# Reading an antibody interface with an AB hydrolase-1 domain-containing protein

The surface this antibody Fv covers takes in one face of a helix, the loop that follows it and the neighboring strands. It belongs to an AB hydrolase-1 domain-containing protein from an unclassified Mesotoga, and the sequence shown may be just one domain.

Target sequence: MKNSVLAVIALLSTSLFAQDVPELYSAPVKKVQVGEIEMAYKVFGKGSPLLMIAGYGSPLESWDPYVVSALSKEFTVIVFDNRGIGRSTTSNATPSIELFAKGAADLVRTIGFEKVSVMG

Starting Fv: VH: EVQLVQSGAEVKKPGESLKISCKGSGYDITEHLIGWVRQMPGEGLEWLGIISTQADQTKYSPSFQGQVTISVDKSINTAYLHWSSLKASDTAMYFCAREEYIPLDYYDNEYVADPWGQGTLVTVSS VL: EIQMTQSPSTLSASVGDRVTITCRASQSITERLAWYQQKPGKAPKLLIYKASTLQSGVPSRFSASGSGTEFTLTISGLQPDDFATYYCQQADYNSFAFGQGTKVEIK

Computed backbone of the complex, before any changes:
Amino acid sequence: MKNSVLAVIALLSTSLFAQDVPELYSAPVKKVQVGEIEMAYKVFGKGSPLLMIAGYGSPLESWDPYVVSALSKEFTVIVFDNRGIGRSTTSNATPSIELFAKGAADLVRTIGFEKVSVMG
Amino acid sequence: EVQLVQSGAEVKKPGESLKISCKGSGYDITEHLIGWVRQMPGEGLEWLGIISTQADQTKYSPSFQGQVTISVDKSINTAYLHWSSLKASDTAMYFCAREEYIPLDYYDNEYVADPWGQGTLVTVSS
Amino acid sequence: EIQMTQSPSTLSASVGDRVTITCRASQSITERLAWYQQKPGKAPKLLIYKASTLQSGVPSRFSASGSGTEFTLTISGLQPDDFATYYCQQADYNSFAFGQGTKVEIK
């Protein structure tokens, strides 16, 4: 009796939850060391890799979840918090466009992507 | 502890195929590249190829292009080396290794192999 | 494709000796060079990356230098655990060429 009830509840719970939450929010946050900082990111979807670079100062949750969901049907989407944003750490390096670009390139190479498409 | 665990030793005949597994333990193999290296008896290390496990992109040594296939099954955290038609000269120890990206100045880059799998001895004889 | 040439192929040494192994690249590889140690029947072990940076846990008796086309690995005060074969490797996504190896044997 106990096992049967738990199995039914678990199956219903997981099914309903998965259908209702956009993957941008439900995908697990991963963290990885990139040089001297730790960068937070999410990877989900299927297809060619697509790196999505949010506007300056914007965390990865700033994207429209429905746009990201549509893209994730055709692309493996990579979203991240740049240095000093959201769940990512920073260093004493002077901020610059070059530093942000290098950080993004280093992240994707660290997590196993050699070439990605980019959108911003 | 990050480890790569390879499938066991194999004894093969010429013309047979080979599929070696390399299972990641303690990390997600999609977070790094996996490289494959071979070592014939009494000889040095020969790089075979690498795979970007998340992007499913491969690069092979020109010496082995067309002889070997590298693949990954993300669902079981495992990479594979497949050799379609073995020769006696393919007798060797086969290693997988995690290729860790080392950021250098600006856009220069480096990949180093750490850790390595324990190796899979393949003997090809009549 | 870049070729890596090590010398010597074999060297005999005693505990306490200072030994030097050289590695030459056929073209400049900047600092993209790694050194590995391998004992019989075992997988290689990373010793040095970025031409001169010791991997965590590697004893300080190991040192390395070089850039461009010429690289050296030095063991100062050889210990019994150091009798092994050493490989240099171009550590670049475009080519992962290994040197032929240098066997360090007990005299």

All structures here are predicted, and every verdict on binding comes from scoring those models, not from measurement. Numbering runs sequentially along each chain and follows no antibody scheme. Binder residues are marked heavy or light. Each mutant is built on, and compared with, the current lead, the best design up to that point.

## 1. Heavy 33, 106 and 111

Heavy L33, in CDR-H1, rests against target G112, while heavy Y106 and Y111, in CDR-H3, graze target K102 and R109, respectively. What follows from swapping L to N at position 33, Y to V at position 106 and Y to F at position 111?

Prediction: The mutant ranks worse than the starting design, which remains the current lead. It cannot be placed reliably on the target, so its contacts are unknown. Polar asparagine may cover the glycine less well than leucine does, but any of the swaps could be responsible.

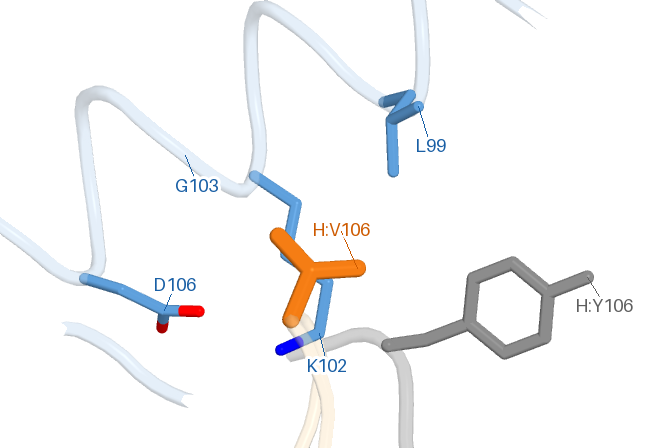
Heavy Y to V at position 106 near target L99, K102, G103 and D106, with the old side chain gray, the new one orange and target residues blue. These views use one predicted model apiece and draw its polar contacts as dashes; some don't hold up in repeat predictions, and the text doesn't count them.

## 2. Heavy 31 and 101, light 93

Heavy E31 brushes target Y41, T110 and I111. Heavy Y101 hydrogen-bonds to target D106 and lies against D106, R109 and T110, and light Y93 leans on target E114. How does the design fare with heavy E to Y at position 31, heavy Y to F at position 101 and light Y to F at position 93?

Prediction: These swaps are expected to hurt, and none is kept. No dependable pose emerges. Phenylalanine lacks the hydroxyl that heavy Y101 can offer target D106, a plausible cost that is not tested alone here.

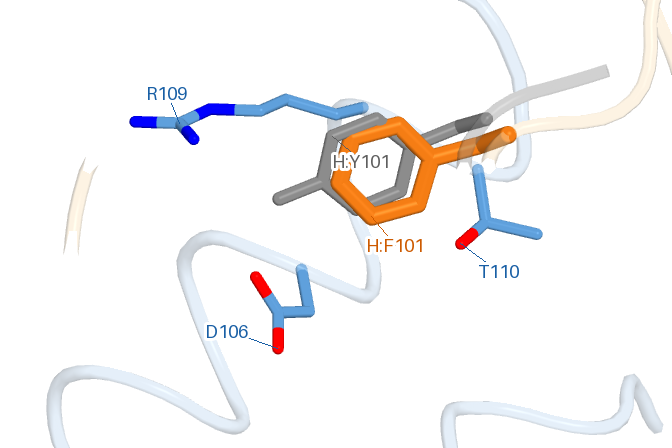
Heavy Y to F at position 101, with target D106, R109 and T110.

## 3. Heavy 107

Heavy Y107 sits in CDR-H3 and makes no lasting contact with the target. What does Y to L at position 107 do?

Prediction: The swap is predicted to be tolerated, ranking about level with the current lead, and is not carried forward. Leucine finds no steady partner either, which suggests that this side chain contributes little to the interface.

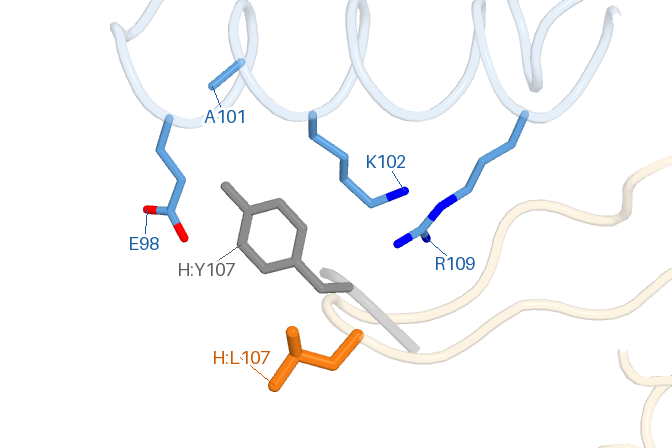
Heavy Y to L at position 107, with target E98, A101, K102 and R109.

## 4. Heavy 105, 106 and 111

Heavy D105 and Y106 both skim target K102, and heavy Y111 just reaches target R109. What is the effect of D to T at position 105, Y to F at position 106 and Y to R at position 111?

Prediction: This mutant scores below the current lead and is set aside. Its placement is uncertain. An arginine at heavy 111 could be repelled by target R109, although the swaps cannot be judged separately.

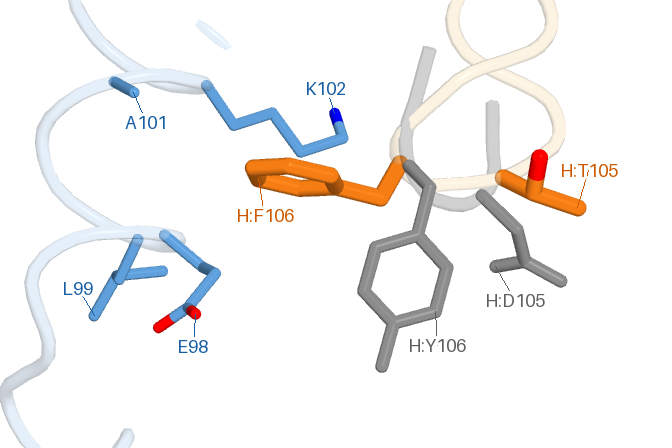
Heavy Y to F at position 106 and D to T at position 105, with target E98, L99, A101 and K102.

## 5. Heavy 52, 107 and 111

Heavy S52, in CDR-H2, nestles against target G112 and hydrogen-bonds to its backbone. Heavy Y107 has no steady partner, and heavy Y111 grazes target R109. Where does a mutant rank with S to L at position 52, Y to L at position 107 and Y to W at position 111?

Prediction: It ranks worse, with no trustworthy pose, and the current lead stays. The swap at 107 is neutral alone, so suspicion falls on the other two. Leucine at heavy 52 adds bulk and cannot make serine's side-chain hydrogen bond, while tryptophan may be too large at heavy 111.

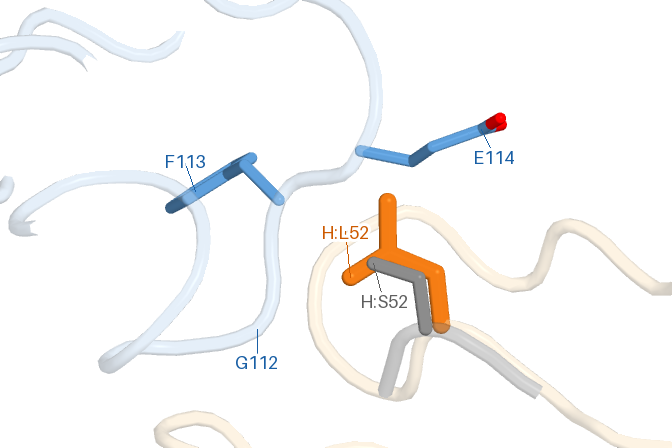
Heavy S to L at position 52, with target G112, F113 and E114.

## 6. Heavy 31, 52 and 104

Heavy E31 lightly touches target Y41, T110 and I111, heavy S52 bonds to the target G112 backbone, and the backbone of heavy L104 bonds to target K102. What comes of E to A at position 31, S to H at position 52 and L to I at position 104?

Prediction: The combination is predicted to destabilize the complex and is dropped. The model settles on no clear arrangement. Histidine, like leucine, is larger than serine, so crowding against the target's loop is possible, but neither mutant isolates heavy 52.

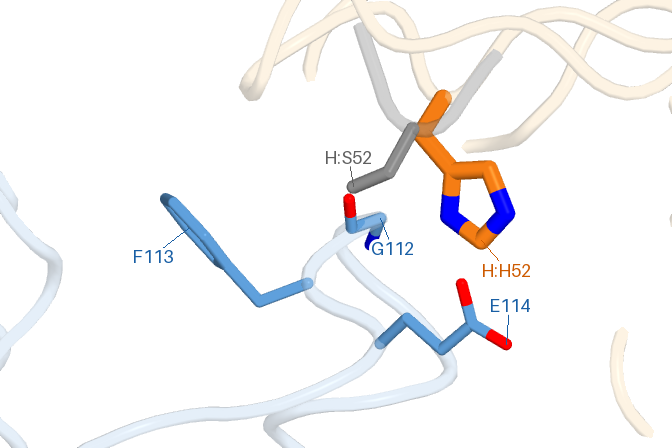
Heavy S to H at position 52, with target G112, F113 and E114.

## 7. Heavy 28, 103 and 107

Heavy D28 forms a salt bridge with target K30, heavy P103 sits against target D106, and heavy Y107 has no regular contact. How do D to E at position 28, P to D at position 103 and Y to L at position 107 play out?

Prediction: Together they are predicted to be damaging, so the current lead stands. Without a reliable pose, the reason is a guess. Glutamate keeps the charge at heavy 28 but changes its reach, while aspartate at heavy 103 removes proline's rigidity and puts an acid beside acidic target D106.

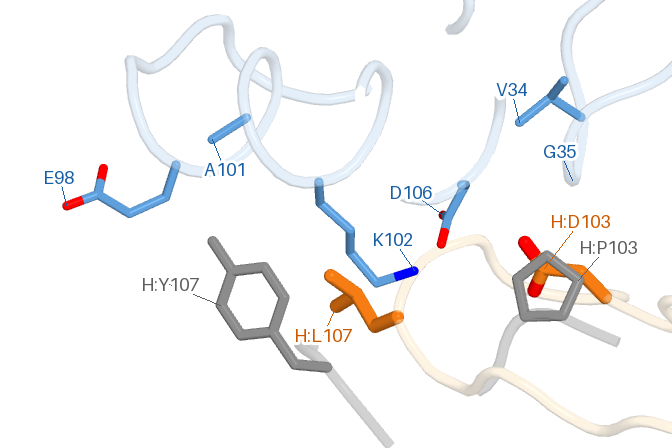
Heavy Y to L at position 107 and P to D at position 103, with target residues including E98, A101, K102 and D106.

## 8. Heavy 101

Heavy Y101 lies across target D106, R109 and T110 on the helix, hydrogen-bonding to D106. What happens with Y to Q at position 101?

Prediction: The mutant scores below the current lead and is not kept. Its contacts cannot be read reliably, but this lone swap shows that the position matters to the prediction. Glutamine can form hydrogen bonds, so the likely loss is the broad, rigid ring that covers the helix and positions the hydroxyl.

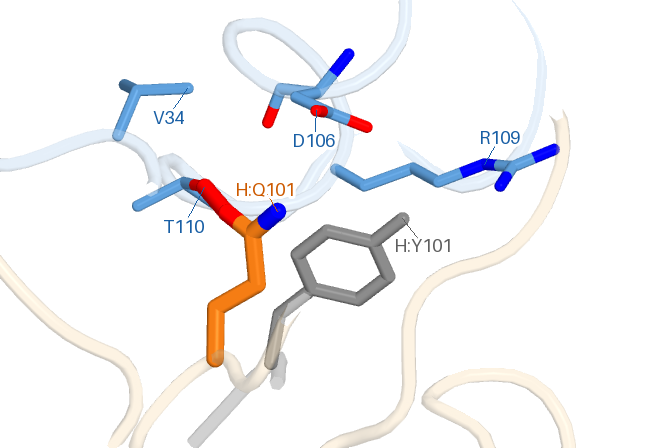
Heavy Y to Q at position 101, with target V34, D106, R109 and T110.

## 9. Heavy 32, 54 and 101

Heavy H32 grazes target T110, heavy Q54 rests on target V43 and F113, and heavy Y101 spans target D106, R109 and T110. What is the result of H to F at position 32, Q to L at position 54 and Y to P at position 101?

Prediction: The set is expected to hurt and is discarded. No convincing pose is found. Proline supplies neither an aromatic ring nor a hydroxyl, so losing heavy Y101 may be explanation enough, leaving the other swaps unjudged.

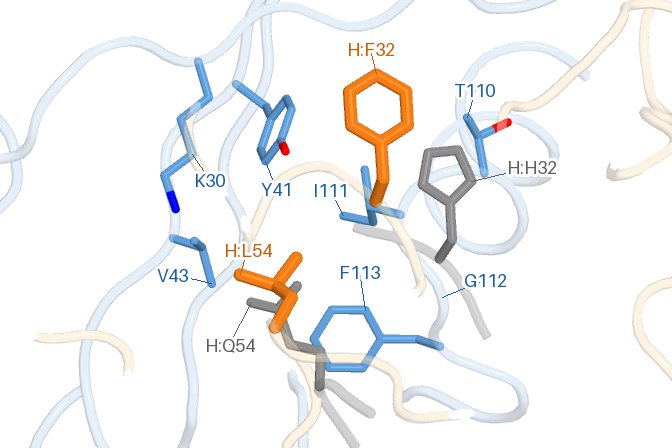
Heavy Q to L at position 54 and H to F at position 32, with target residues including Y41, V43, T110 and F113.

## 10. Heavy 31 and 105

Heavy E31 makes only glancing contact with target Y41, T110 and I111, as does heavy D105 with target K102. How does the design respond to E to N at position 31 and D to S at position 105?

Prediction: This mutant ranks far better and becomes the current lead, carrying both swaps forward. Heavy N31 hydrogen-bonds to the target K31 backbone and to Y41, and packs against target V32. Heavy S105 has no steady contact. Elsewhere, heavy Y101 gains a hydrogen bond to target R109, while heavy P103 leaves target D106 and heavy L104 loses its bond to target K102.

Asparagine's short, neutral amide can both donate and accept hydrogen bonds, which probably suits the exposed edge of a strand. This mutant alone cannot divide the credit between the swaps.

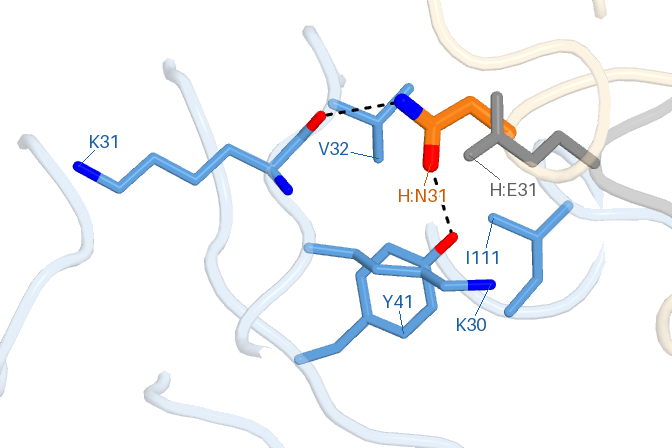
Heavy E to N at position 31, with target K30, K31, V32, Y41 and I111.

## 11. Heavy 31

Heavy N31 bonds to target Y41 and the K31 backbone, and sits against target V32. What does N to E at position 31 do while heavy S105 stays in place?

Prediction: The swap is predicted to destabilize the complex severely, so N31 is retained. The pose becomes uncertain. Serine at heavy 105 evidently cannot deliver the previous gain by itself. Glutamate is longer, charged and normally unable to donate a side-chain hydrogen bond, which may explain its poorer fit.

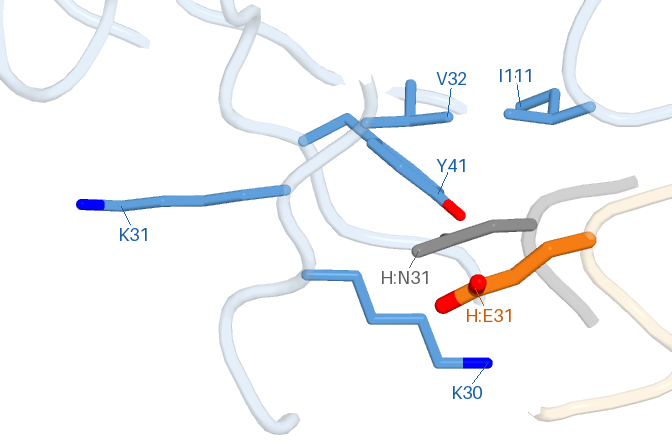
Heavy N to E at position 31, with target K30, K31, V32, Y41 and I111.

## 12. Heavy 54, 55 and 101

In the current lead, heavy Q54 hydrogen-bonds to target Y41 and joins heavy A55 against target F113. Heavy Y101 bonds to target D106 and R109 and covers both, along with T110. What follows from Q to L at position 54, A to T at position 55 and Y to T at position 101?

Prediction: The mutant scores far below the current lead, which is kept. It has no reliable placement. Leucine cannot reproduce glutamine's side-chain bond, threonine may crowd target F113, and at heavy 101 threonine lacks tyrosine's reach. Any of these could contribute.

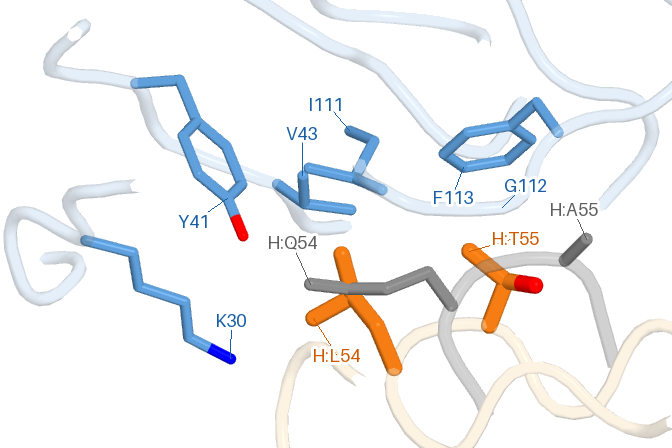
Heavy Q to L at position 54 and A to T at position 55, with target residues including Y41, V43, G112 and F113.

## 13. Heavy 30

Heavy T30, in CDR-H1, hydrogen-bonds to target K30. How does T to Y at position 30 fare?

Prediction: This swap is predicted to be highly damaging and is not adopted. The model offers no firm pose. Tyrosine also has a hydroxyl but holds it much farther out, so it may miss the lysine or disturb the loop that carries heavy N31.

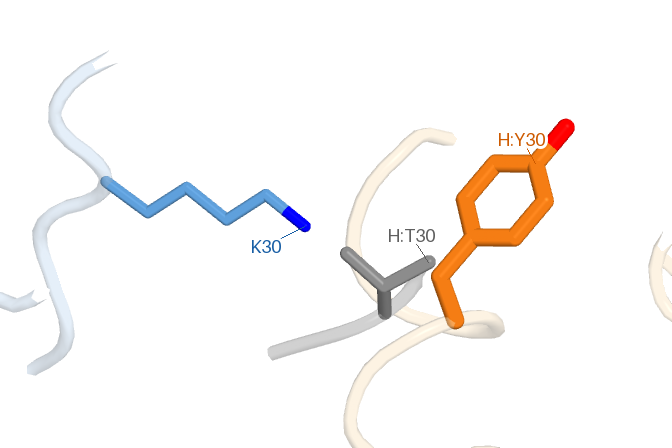
Heavy T to Y at position 30, with target K30.

## 14. Heavy 106

In the current lead, heavy Y106 makes a backbone hydrogen bond to target R109. What is the effect of Y to F at position 106?

Prediction: The swap is predicted to be advantageous, and the mutant becomes the current lead. Heavy F106 only brushes target R109, so the contacts do not explain the gain. The same swap appears in mutant 4, with other swaps and on an earlier lead, showing that a lower-ranked combination can contain a swap that is useful elsewhere.

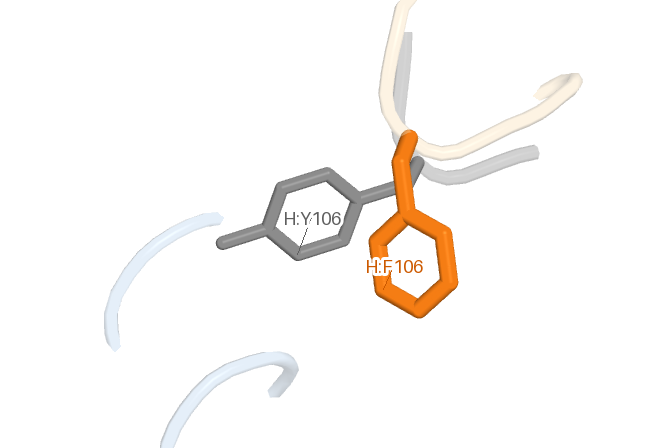
Heavy Y to F at position 106, with no target residue near enough to be drawn.

## 15. Heavy 109 and 110, light 91

Heavy N109 just reaches target R109, while heavy E110 and light A91 have no lasting target contact. What comes of heavy N to Y at position 109, heavy E to F at position 110 and light A to S at position 91?

Prediction: The mutant scores above the current lead and replaces it, with all three swaps kept. Heavy Y109 packs against target R109, whereas heavy F110 and light S91 remain without steady partners. Heavy F106 now settles onto target A101, K102 and A105. An aromatic ring suits arginine's flat, charged group, and the loop may have shifted to seat F106, but no swap is isolated.

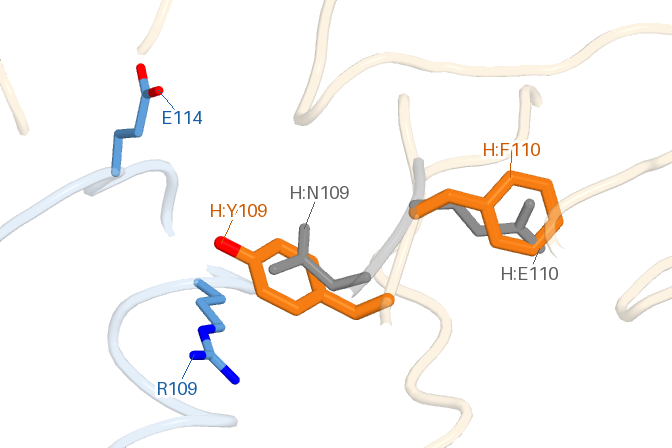
Heavy N to Y at position 109 and E to F at position 110, with target R109 and E114.

## The resulting design

Mutant 15 is the best overall, ranking far better than the start with a confidently predicted interface. It carries heavy N31, S105, F106, Y109 and F110, plus light S91.

Final Fv: VH: EVQLVQSGAEVKKPGESLKISCKGSGYDITNHLIGWVRQMPGEGLEWLGIISTQADQTKYSPSFQGQVTISVDKSINTAYLHWSSLKASDTAMYFCAREEYIPLSFYDYFYVADPWGQGTLVTVSS VL: EIQMTQSPSTLSASVGDRVTITCRASQSITERLAWYQQKPGKAPKLLIYKASTLQSGVPSRFSASGSGTEFTLTISGLQPDDFATYYCQQSDYNSFAFGQGTKVEIK

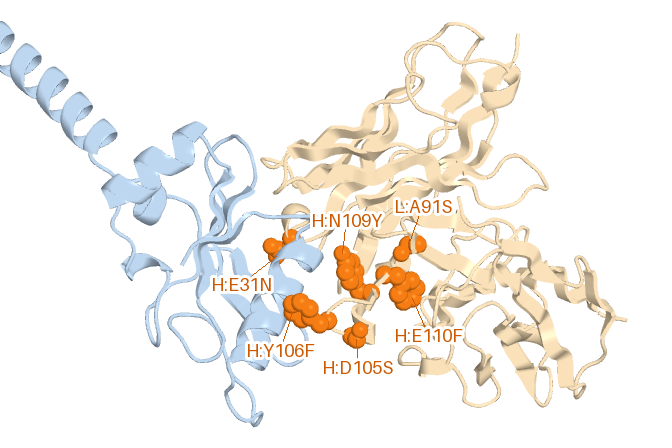
The whole final complex, with the target pale blue, the binder pale orange and side chains that differ from the start as orange spheres.

## What this target wants from a binder

On the strands, the predictions favor compact polar side chains. Heavy N31 bonds to target Y41 and the K31 backbone, threonine is preferred over tyrosine at heavy 30, and heavy D28 pairs with target K30.

On the helix, they favor aromatic rings. Heavy Y101 packs and hydrogen-bonds at target D106 and R109, heavy F106 covers target A101, K102 and A105, and heavy Y109 and Y111 lie against target R109.

Around the loop, the final model has small heavy S52 bonding to the backbone of target I111 and G112, heavy L33 on G112, and heavy Q54 and A55 against target F113, with Q54 also bonding to target Y41. Heavy K59 and light Y93 meet target E114. Support for these choices is less direct, since none is tested alone.

The predictions argue most clearly against glutamate at heavy 31, tyrosine at heavy 30 and glutamine at heavy 101, where every other replacement tried also appears in a lower-ranked mutant. More tentatively, they discourage bulk at heavy 52 and acid at heavy 103.